The target is the MTTase N-terminal domain of tRNA-2-methylthio-N(6)-dimethylallyladenosine synthase from Brucella suis.

Target sequence: RKVFVKTYGCQMNVYDSQRMADSLAAEGYVATDTPDDADLVLLNTCHIREKASEKLYSALGRLRKMKDARAADGKELTIGVAGCVAQAEGQEILRRAPNVDLVIGPQTYHRLPNALARVRG

Starting nanobody, numbered sequentially like the target: EVQLVESGGGVVQPGGSLRLSCAASGFTLSTYTMYWYRQAAGIERELIAAISNGGSTNYVDSVKGRFTISRDNSENTMYLQMNSLRAEDTGLYYCARNRSPEPGIFIRGDLIWGQGTLVTVSS

Backbone model:
């Protein structure tokens, strides 16, 4: 399985992205440089400022088209959002972006494989 | 057993106020982000307010300035104070929590709901 991680913001987001990648590697995921061949796309952002939210929702809109195209071919694409925005707004993200399967906050990244299993099952 | 029970709904005139309660049992409410949703007839449930485990609040634009979410940790109860009510606020109001035992994980469709309390705003 392939995972594409898009990281927004400061160096602390890079650290969190590495922690998520490490957790997923233990479950057999390998990193990819493009969403085009990914089975899982994670959008990681640590900022809740309006501009960061606009970038997040713009990226989710582009991924919706990709997920819909894969569904037409009988292929799955799992889309997750990570970061501190998840603590207060996790269900709002799910409401605004119907293609998002999962939102995960920074204190629970070690549970990411378990959360993905619940999404699939 | 995790359980959420809403109360405080009723019939009010436009411009009136109501305070909704969500009594939680089977878990410590302050360790989770908690939500209020509402559902008008023929429409999907919509999120209207949230309070994080750290106490931060968030509101959709249609209720900002009129509704206030709060909690009382000693009573394990969340509240929604609704002021300046309008006819469009009519609906069934639910409190909710993520079904996941991990409070920082949100999965589509994976919520624990109360039964709801009805609010009717009629002129």

All structures and binding outcomes here come from computation, not from experiment.

The first candidate changes the binder's phenylalanine 106 to isoleucine, in CDR3. The starting design, our initial template, has no reliable placement on the target, so the ring's contacts are unknown. Predicted affinity stays equally poor. The candidate cannot be placed either, and the change is dropped.

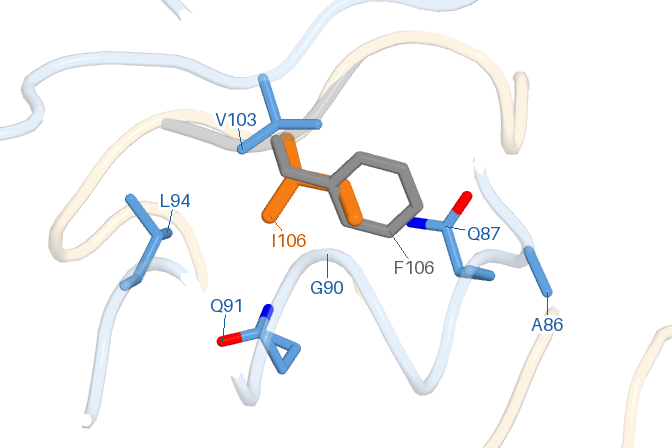
Phenylalanine 106 (gray) to isoleucine (orange), with target residues including Gln91, Leu94 and Val103 in blue. Throughout, dashed lines are the polar contacts of just the one model drawn; the description keeps to bonds found in a majority of the models.

The next candidate changes asparagine 58 to isoleucine in CDR2, with arginine 99 to tryptophan and serine 100 to asparagine in CDR3. None of the old residues has a known partner. Predicted affinity is about the same, and there is still no dependable complex to interpret. The template stays.

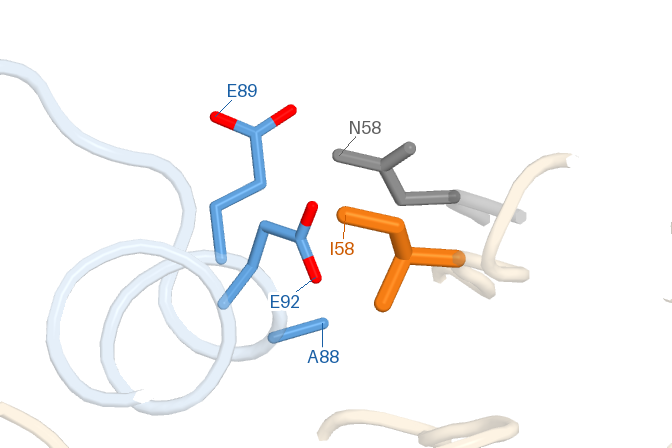
Asparagine 58 to isoleucine, with target Ala88, Glu89 and Glu92.

Now take glutamate 102 to tryptophan, another CDR3 position with no assignable contacts. Predicted affinity is higher, and this becomes the template. A defined complex appears, with Trp102 against target Arg111, Asn114 and Arg118. Although an acid might seem the natural partner for arginines, a broad indole can lie along their side chains, which may be what settles the loop.

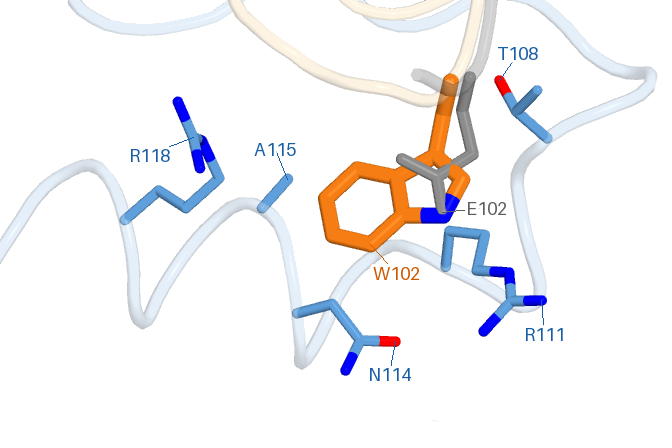
Glutamate 102 to tryptophan, with target Arg111, Asn114 and Arg118.

Further along CDR3 comes arginine 108 to methionine. The arginine hydrogen-bonds to the backbone of target Leu94, Ala97, Pro98 and Val100, rests against Leu94, Pro98 and Asp101, and pairs its own backbone with that of Asp101. The result is lower predicted affinity, with no reliable placement. Methionine is long but its side chain donates no hydrogen bonds, so it probably cannot satisfy the carbonyls where the target's helix ends. Arginine stays.

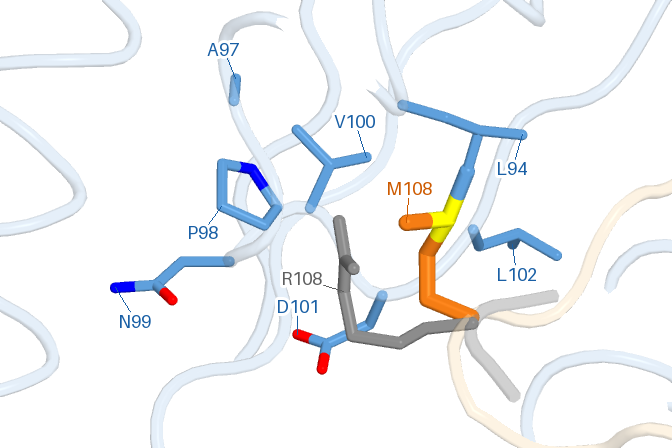
Arginine 108 to methionine, with target Leu94, Ala97, Pro98 and Val100.

Consider phenylalanine 106 to glutamine. In this template the ring contacts target Gln87, Gly90, Gln91 and Val103, while the main chain hydrogen-bonds to that of Val103. Predicted affinity comes out lower, and the binding mode becomes uncertain. A polar amide is likely a poor cover for this patch between helix and strand, and the change is discarded.

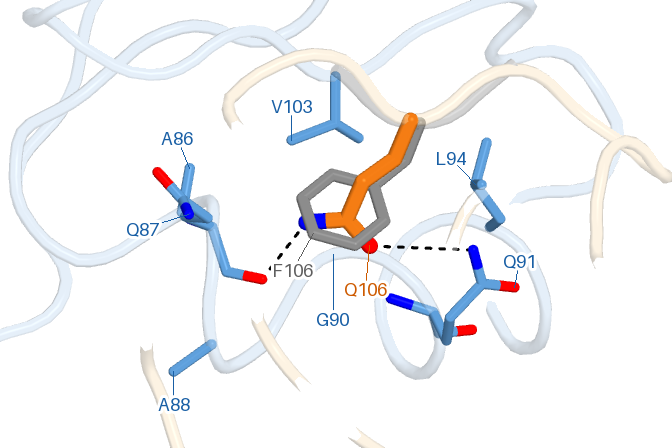
Phenylalanine 106 to glutamine, with target Gln87, Gly90, Gln91 and Val103.

Three changes arrive together: tryptophan 102 to aspartate, glycine 104 to glutamate and arginine 108 to lysine. The tryptophan lies on target Arg111, Asn114 and Arg118, the glycine pairs backbones with target Gly105, and the arginine holds the target backbone around Pro98. This candidate has lower predicted affinity and is set aside. It yields no trustworthy complex, and alone it cannot tell us which change is responsible.

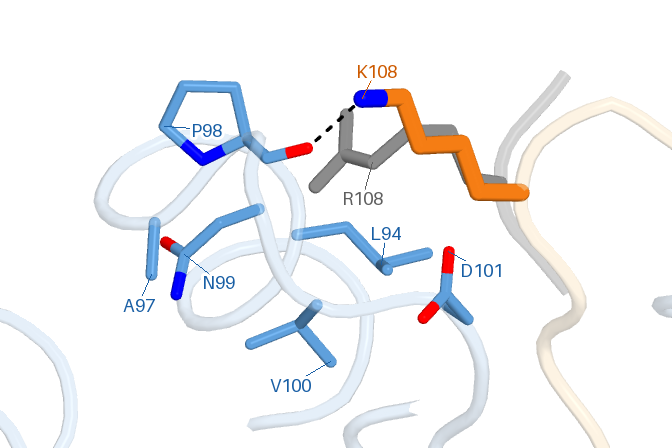
Arginine 108 to lysine, with target Leu94, Pro98 and Asp101.

Next is isoleucine 107 to methionine, at a CDR3 position nestled against target Leu102, Ala115, Arg118 and Val119. Predicted affinity is lower, and the binder loses its clear placement. Both residues are hydrophobic, so shape may matter: branched isoleucine plausibly fits between strand and helix better than flexible methionine. The template keeps isoleucine.

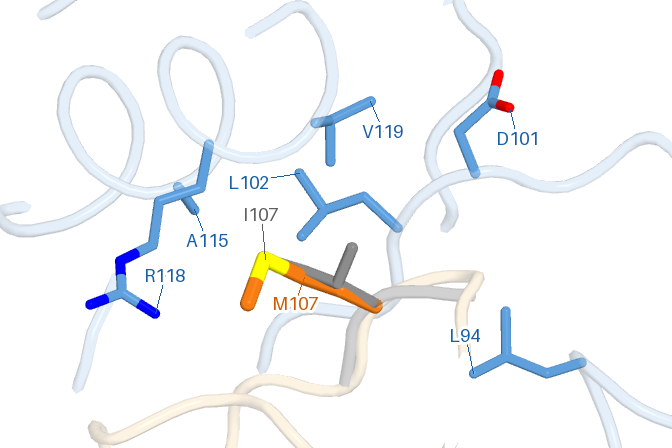
Isoleucine 107 to methionine, with target Leu102, Ala115, Arg118 and Val119.

Glycine 104 to glutamate is now tried alone. The glycine offers only its backbone hydrogen bond with target Gly105. Higher predicted affinity makes this the new template. Glu104 keeps that bond, lies against target Gly105 and Gln107, and hydrogen-bonds to the Gln107 backbone. Binder Pro103 also gains a backbone hydrogen bond to target Thr108. The added side chain seems to engage a polar loop that glycine could not fully reach.

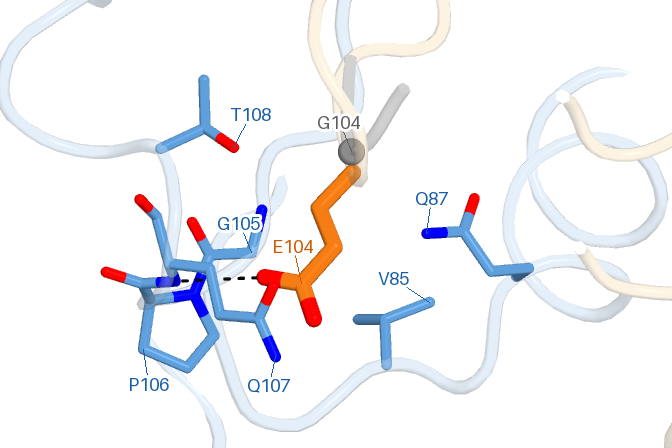
Glycine 104 to glutamate, with target Gly105, Gln107 and Thr108.

Arginine 108 to lysine also gets its own candidate. The arginine still bonds to the backbone of target Leu94, Ala97, Pro98 and Val100. Predicted affinity hardly moves, and the template is retained. Lysine bonds only to the Pro98 backbone, while binder Thr33 and Leu47 gain contacts elsewhere. Compared with the methionine result, this suggests that a positive hydrogen-bond donor is what counts. Notice also that this candidate differs from the earlier lysine-containing one only at position 102, which points to aspartate replacing tryptophan as the cause of that loss.

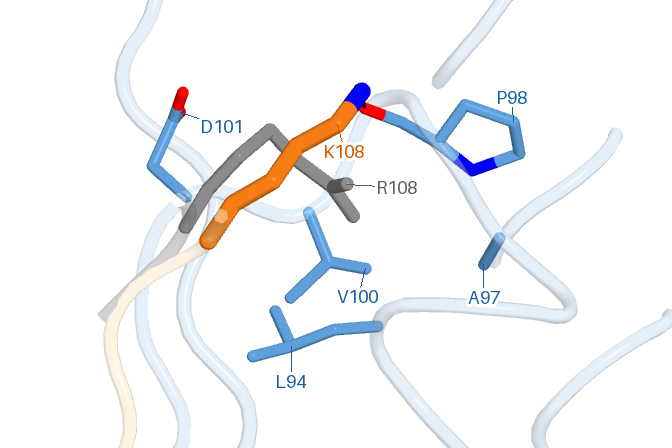
Arginine 108 to lysine, with target Leu94, Ala97, Pro98 and Val100.

The following change is serine 100 to aspartate, where the serine only grazes target Arg118. Predicted affinity is essentially unchanged, so serine remains. Asp100 forms a salt bridge with Arg118, but binder Arg99 comes close to that same positive charge, and binder Trp102 and Glu104 lose some packing. The gains and costs may cancel.

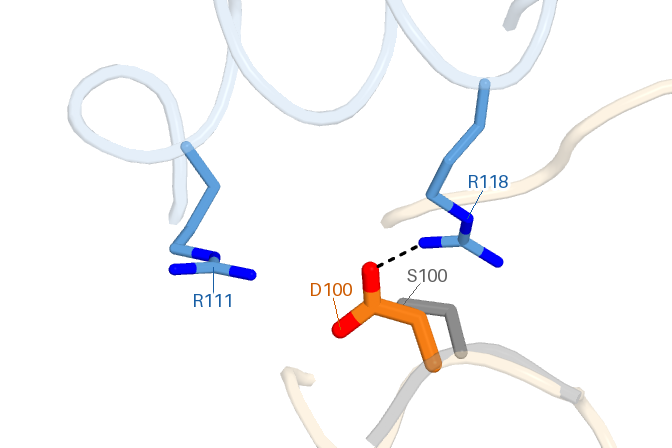
Serine 100 to aspartate, with target Arg111 and Arg118.

Another candidate combines threonine 33 to asparagine in CDR1, serine 100 to glycine and phenylalanine 106 to isoleucine. The threonine brushes target Gln87, the serine brushes Arg118, and the ring sits on Gln87, Gly90, Gln91 and Val103. Predicted affinity is far higher, and all three changes enter the template.

Asn33 hydrogen-bonds to the backbone of target Gln87, while Gly100 remains marginal. Ile106 contacts target Ala86, Gly90, Gln91 and Leu94 and keeps the backbone pairing with Val103. In the binder's framework, Tyr37 now bonds to target Gln91, and Leu47 meets Gln91 and Glu92. A smaller residue at 106 may let this helix settle against the framework, though this candidate cannot apportion the credit.

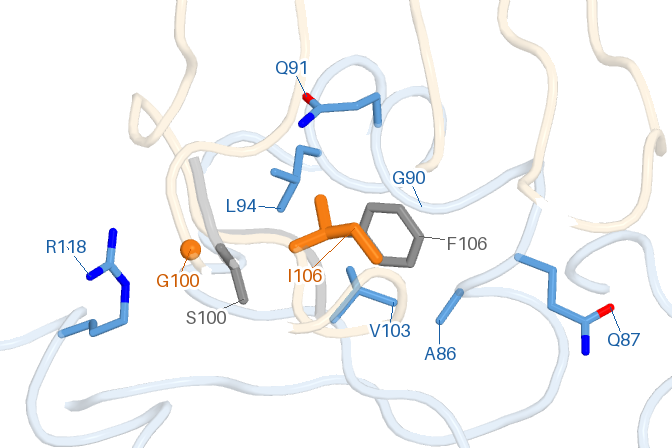
Phenylalanine 106 to isoleucine and serine 100 to glycine, with target Gly90, Gln91, Leu94 and Arg118.

Then comes isoleucine 106 to phenylalanine, replacing the side chain that touches target Ala86, Gly90, Gln91 and Leu94. Predicted affinity is much lower, so isoleucine stays. The ring contacts target Val103 instead of Leu94. Binder Asn33 and Tyr37 lose their hydrogen bonds, and new contacts, including a salt bridge from binder Asp61 to target Lys51, apparently do not compensate. This isolates Ile106 as important here. It did nothing for the starting design, so its benefit probably depends on the surrounding interface.

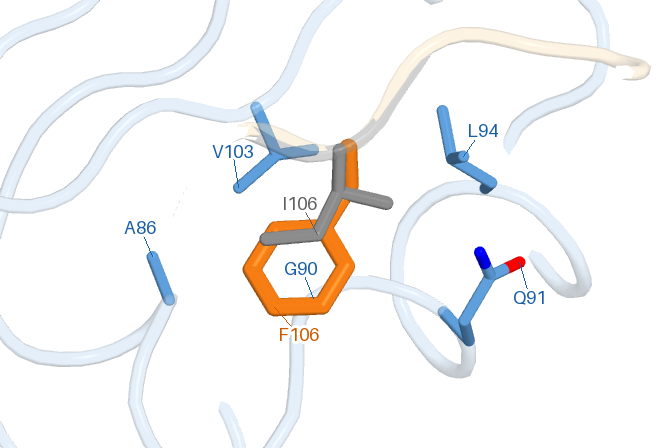
Isoleucine 106 to phenylalanine, with target Ala86, Gly90, Gln91, Leu94 and Val103.

Now combine threonine 57 to phenylalanine in CDR2, arginine 99 to aspartate and isoleucine 107 to arginine. The first two residues make only glancing contact with target Ala88 and Arg118, respectively, while the isoleucine rests on Leu102, Arg118 and Val119. Far lower predicted affinity follows, with no credible placement, and the template stands. Putting a positive charge into a hydrophobic site beside target Arg118 is a plausible cause, but the other changes may contribute.

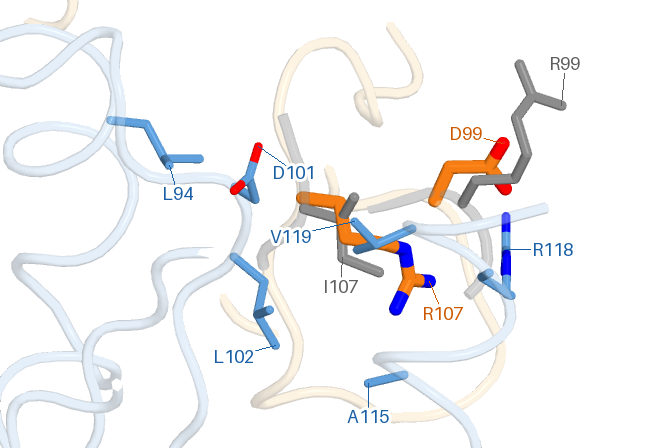
Isoleucine 107 to arginine and arginine 99 to aspartate, with target Leu102, Arg118 and Val119.

The next set is glycine 100 to serine, glutamate 104 to aspartate and isoleucine 106 to phenylalanine. The glycine skims target Arg118. The glutamate now hydrogen-bonds to target Gln87 as well as the Gly105 and Gln107 backbones, and the isoleucine lies along the helix bearing Leu94. Predicted affinity is lower, and none of these is kept. Ser100 has no stable partner, Asp104 bonds to target Thr108 in place of Gln87 and Gln107, and Phe106 again misses Leu94. Phenylalanine alone cost more than this combination, so we cannot conclude that aspartate or serine is harmful.

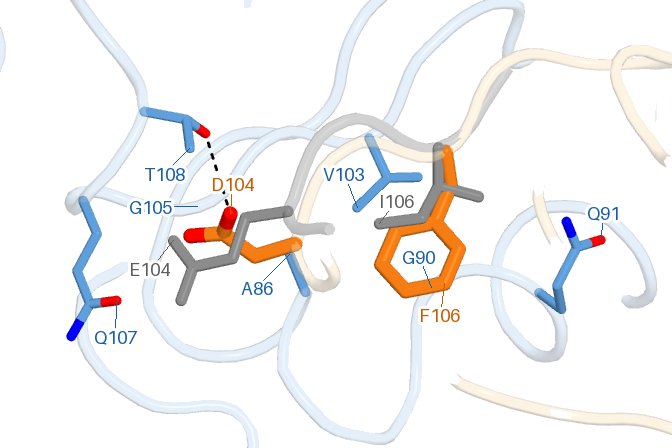
Glutamate 104 to aspartate and isoleucine 106 to phenylalanine, with target Gln91, Val103, Gly105 and Thr108.

Take threonine 57 to phenylalanine, glutamate 104 to isoleucine and leucine 111 to glutamine. The threonine scarcely reaches target Ala88, the glutamate bonds to Gln87, Gly105 and Gln107, and the leucine, in CDR3, leans on Gln91. Predicted affinity is far lower, and the changes are rejected. No reliable complex remains to inspect. Isoleucine cannot reproduce glutamate's side-chain hydrogen bonds, but added bulk at 57 or lost packing at 111 could also be responsible.

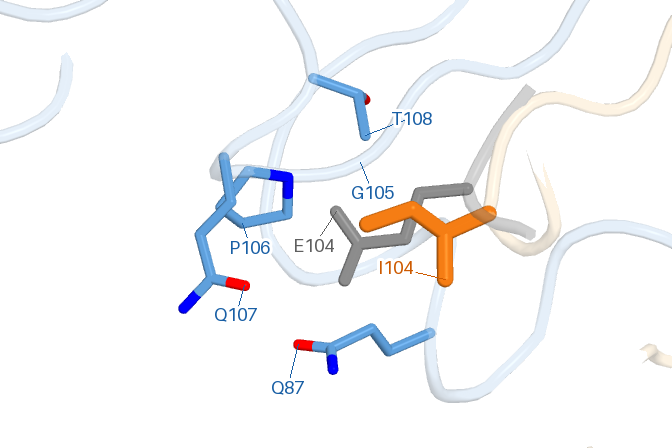
Glutamate 104 to isoleucine, with target Gln87, Gly105, Gln107 and Thr108.

The best design therefore carries threonine 33 to asparagine, serine 100 to glycine, glutamate 102 to tryptophan, glycine 104 to glutamate and phenylalanine 106 to isoleucine. Its predicted affinity is far higher than the starting design's, and its interface is modelled with moderate confidence.

Final sequence: EVQLVESGGGVVQPGGSLRLSCAASGFTLSTYNMYWYRQAAGIERELIAAISNGGSTNYVDSVKGRFTISRDNSENTMYLQMNSLRAEDTGLYYCARNRGPWPEIIIRGDLIWGQGTLVTVSS

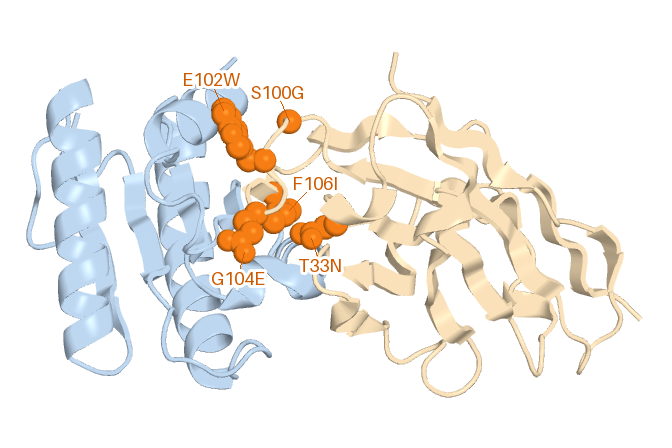
The final complex, with the target pale blue, the binder pale orange and the side chains that differ from the start as orange spheres.

For this target, the predictions favor a CDR3 that pairs its backbone with target Val103 and Gly105 and matches each side chain to its surroundings. On the binder, that means tryptophan at 102 against target Arg111 and Asn114, and a hydrogen-bond acceptor such as glutamate at 104. It also means branched, hydrophobic isoleucines at 106 and 107, and arginine or lysine at 108 for the target backbone near Pro98. Binder Asn33, Tyr37, Leu47 and Leu111 support the loop along the target helix around Gln91, and binder Asp110 forms a salt bridge with target Arg118.

The predictions disfavor an acid at binder position 102, glutamine or phenylalanine at 106, and methionine at 107 or 108. Arginine at 107 and isoleucine at 104 are suspect too, although each was seen only alongside other changes.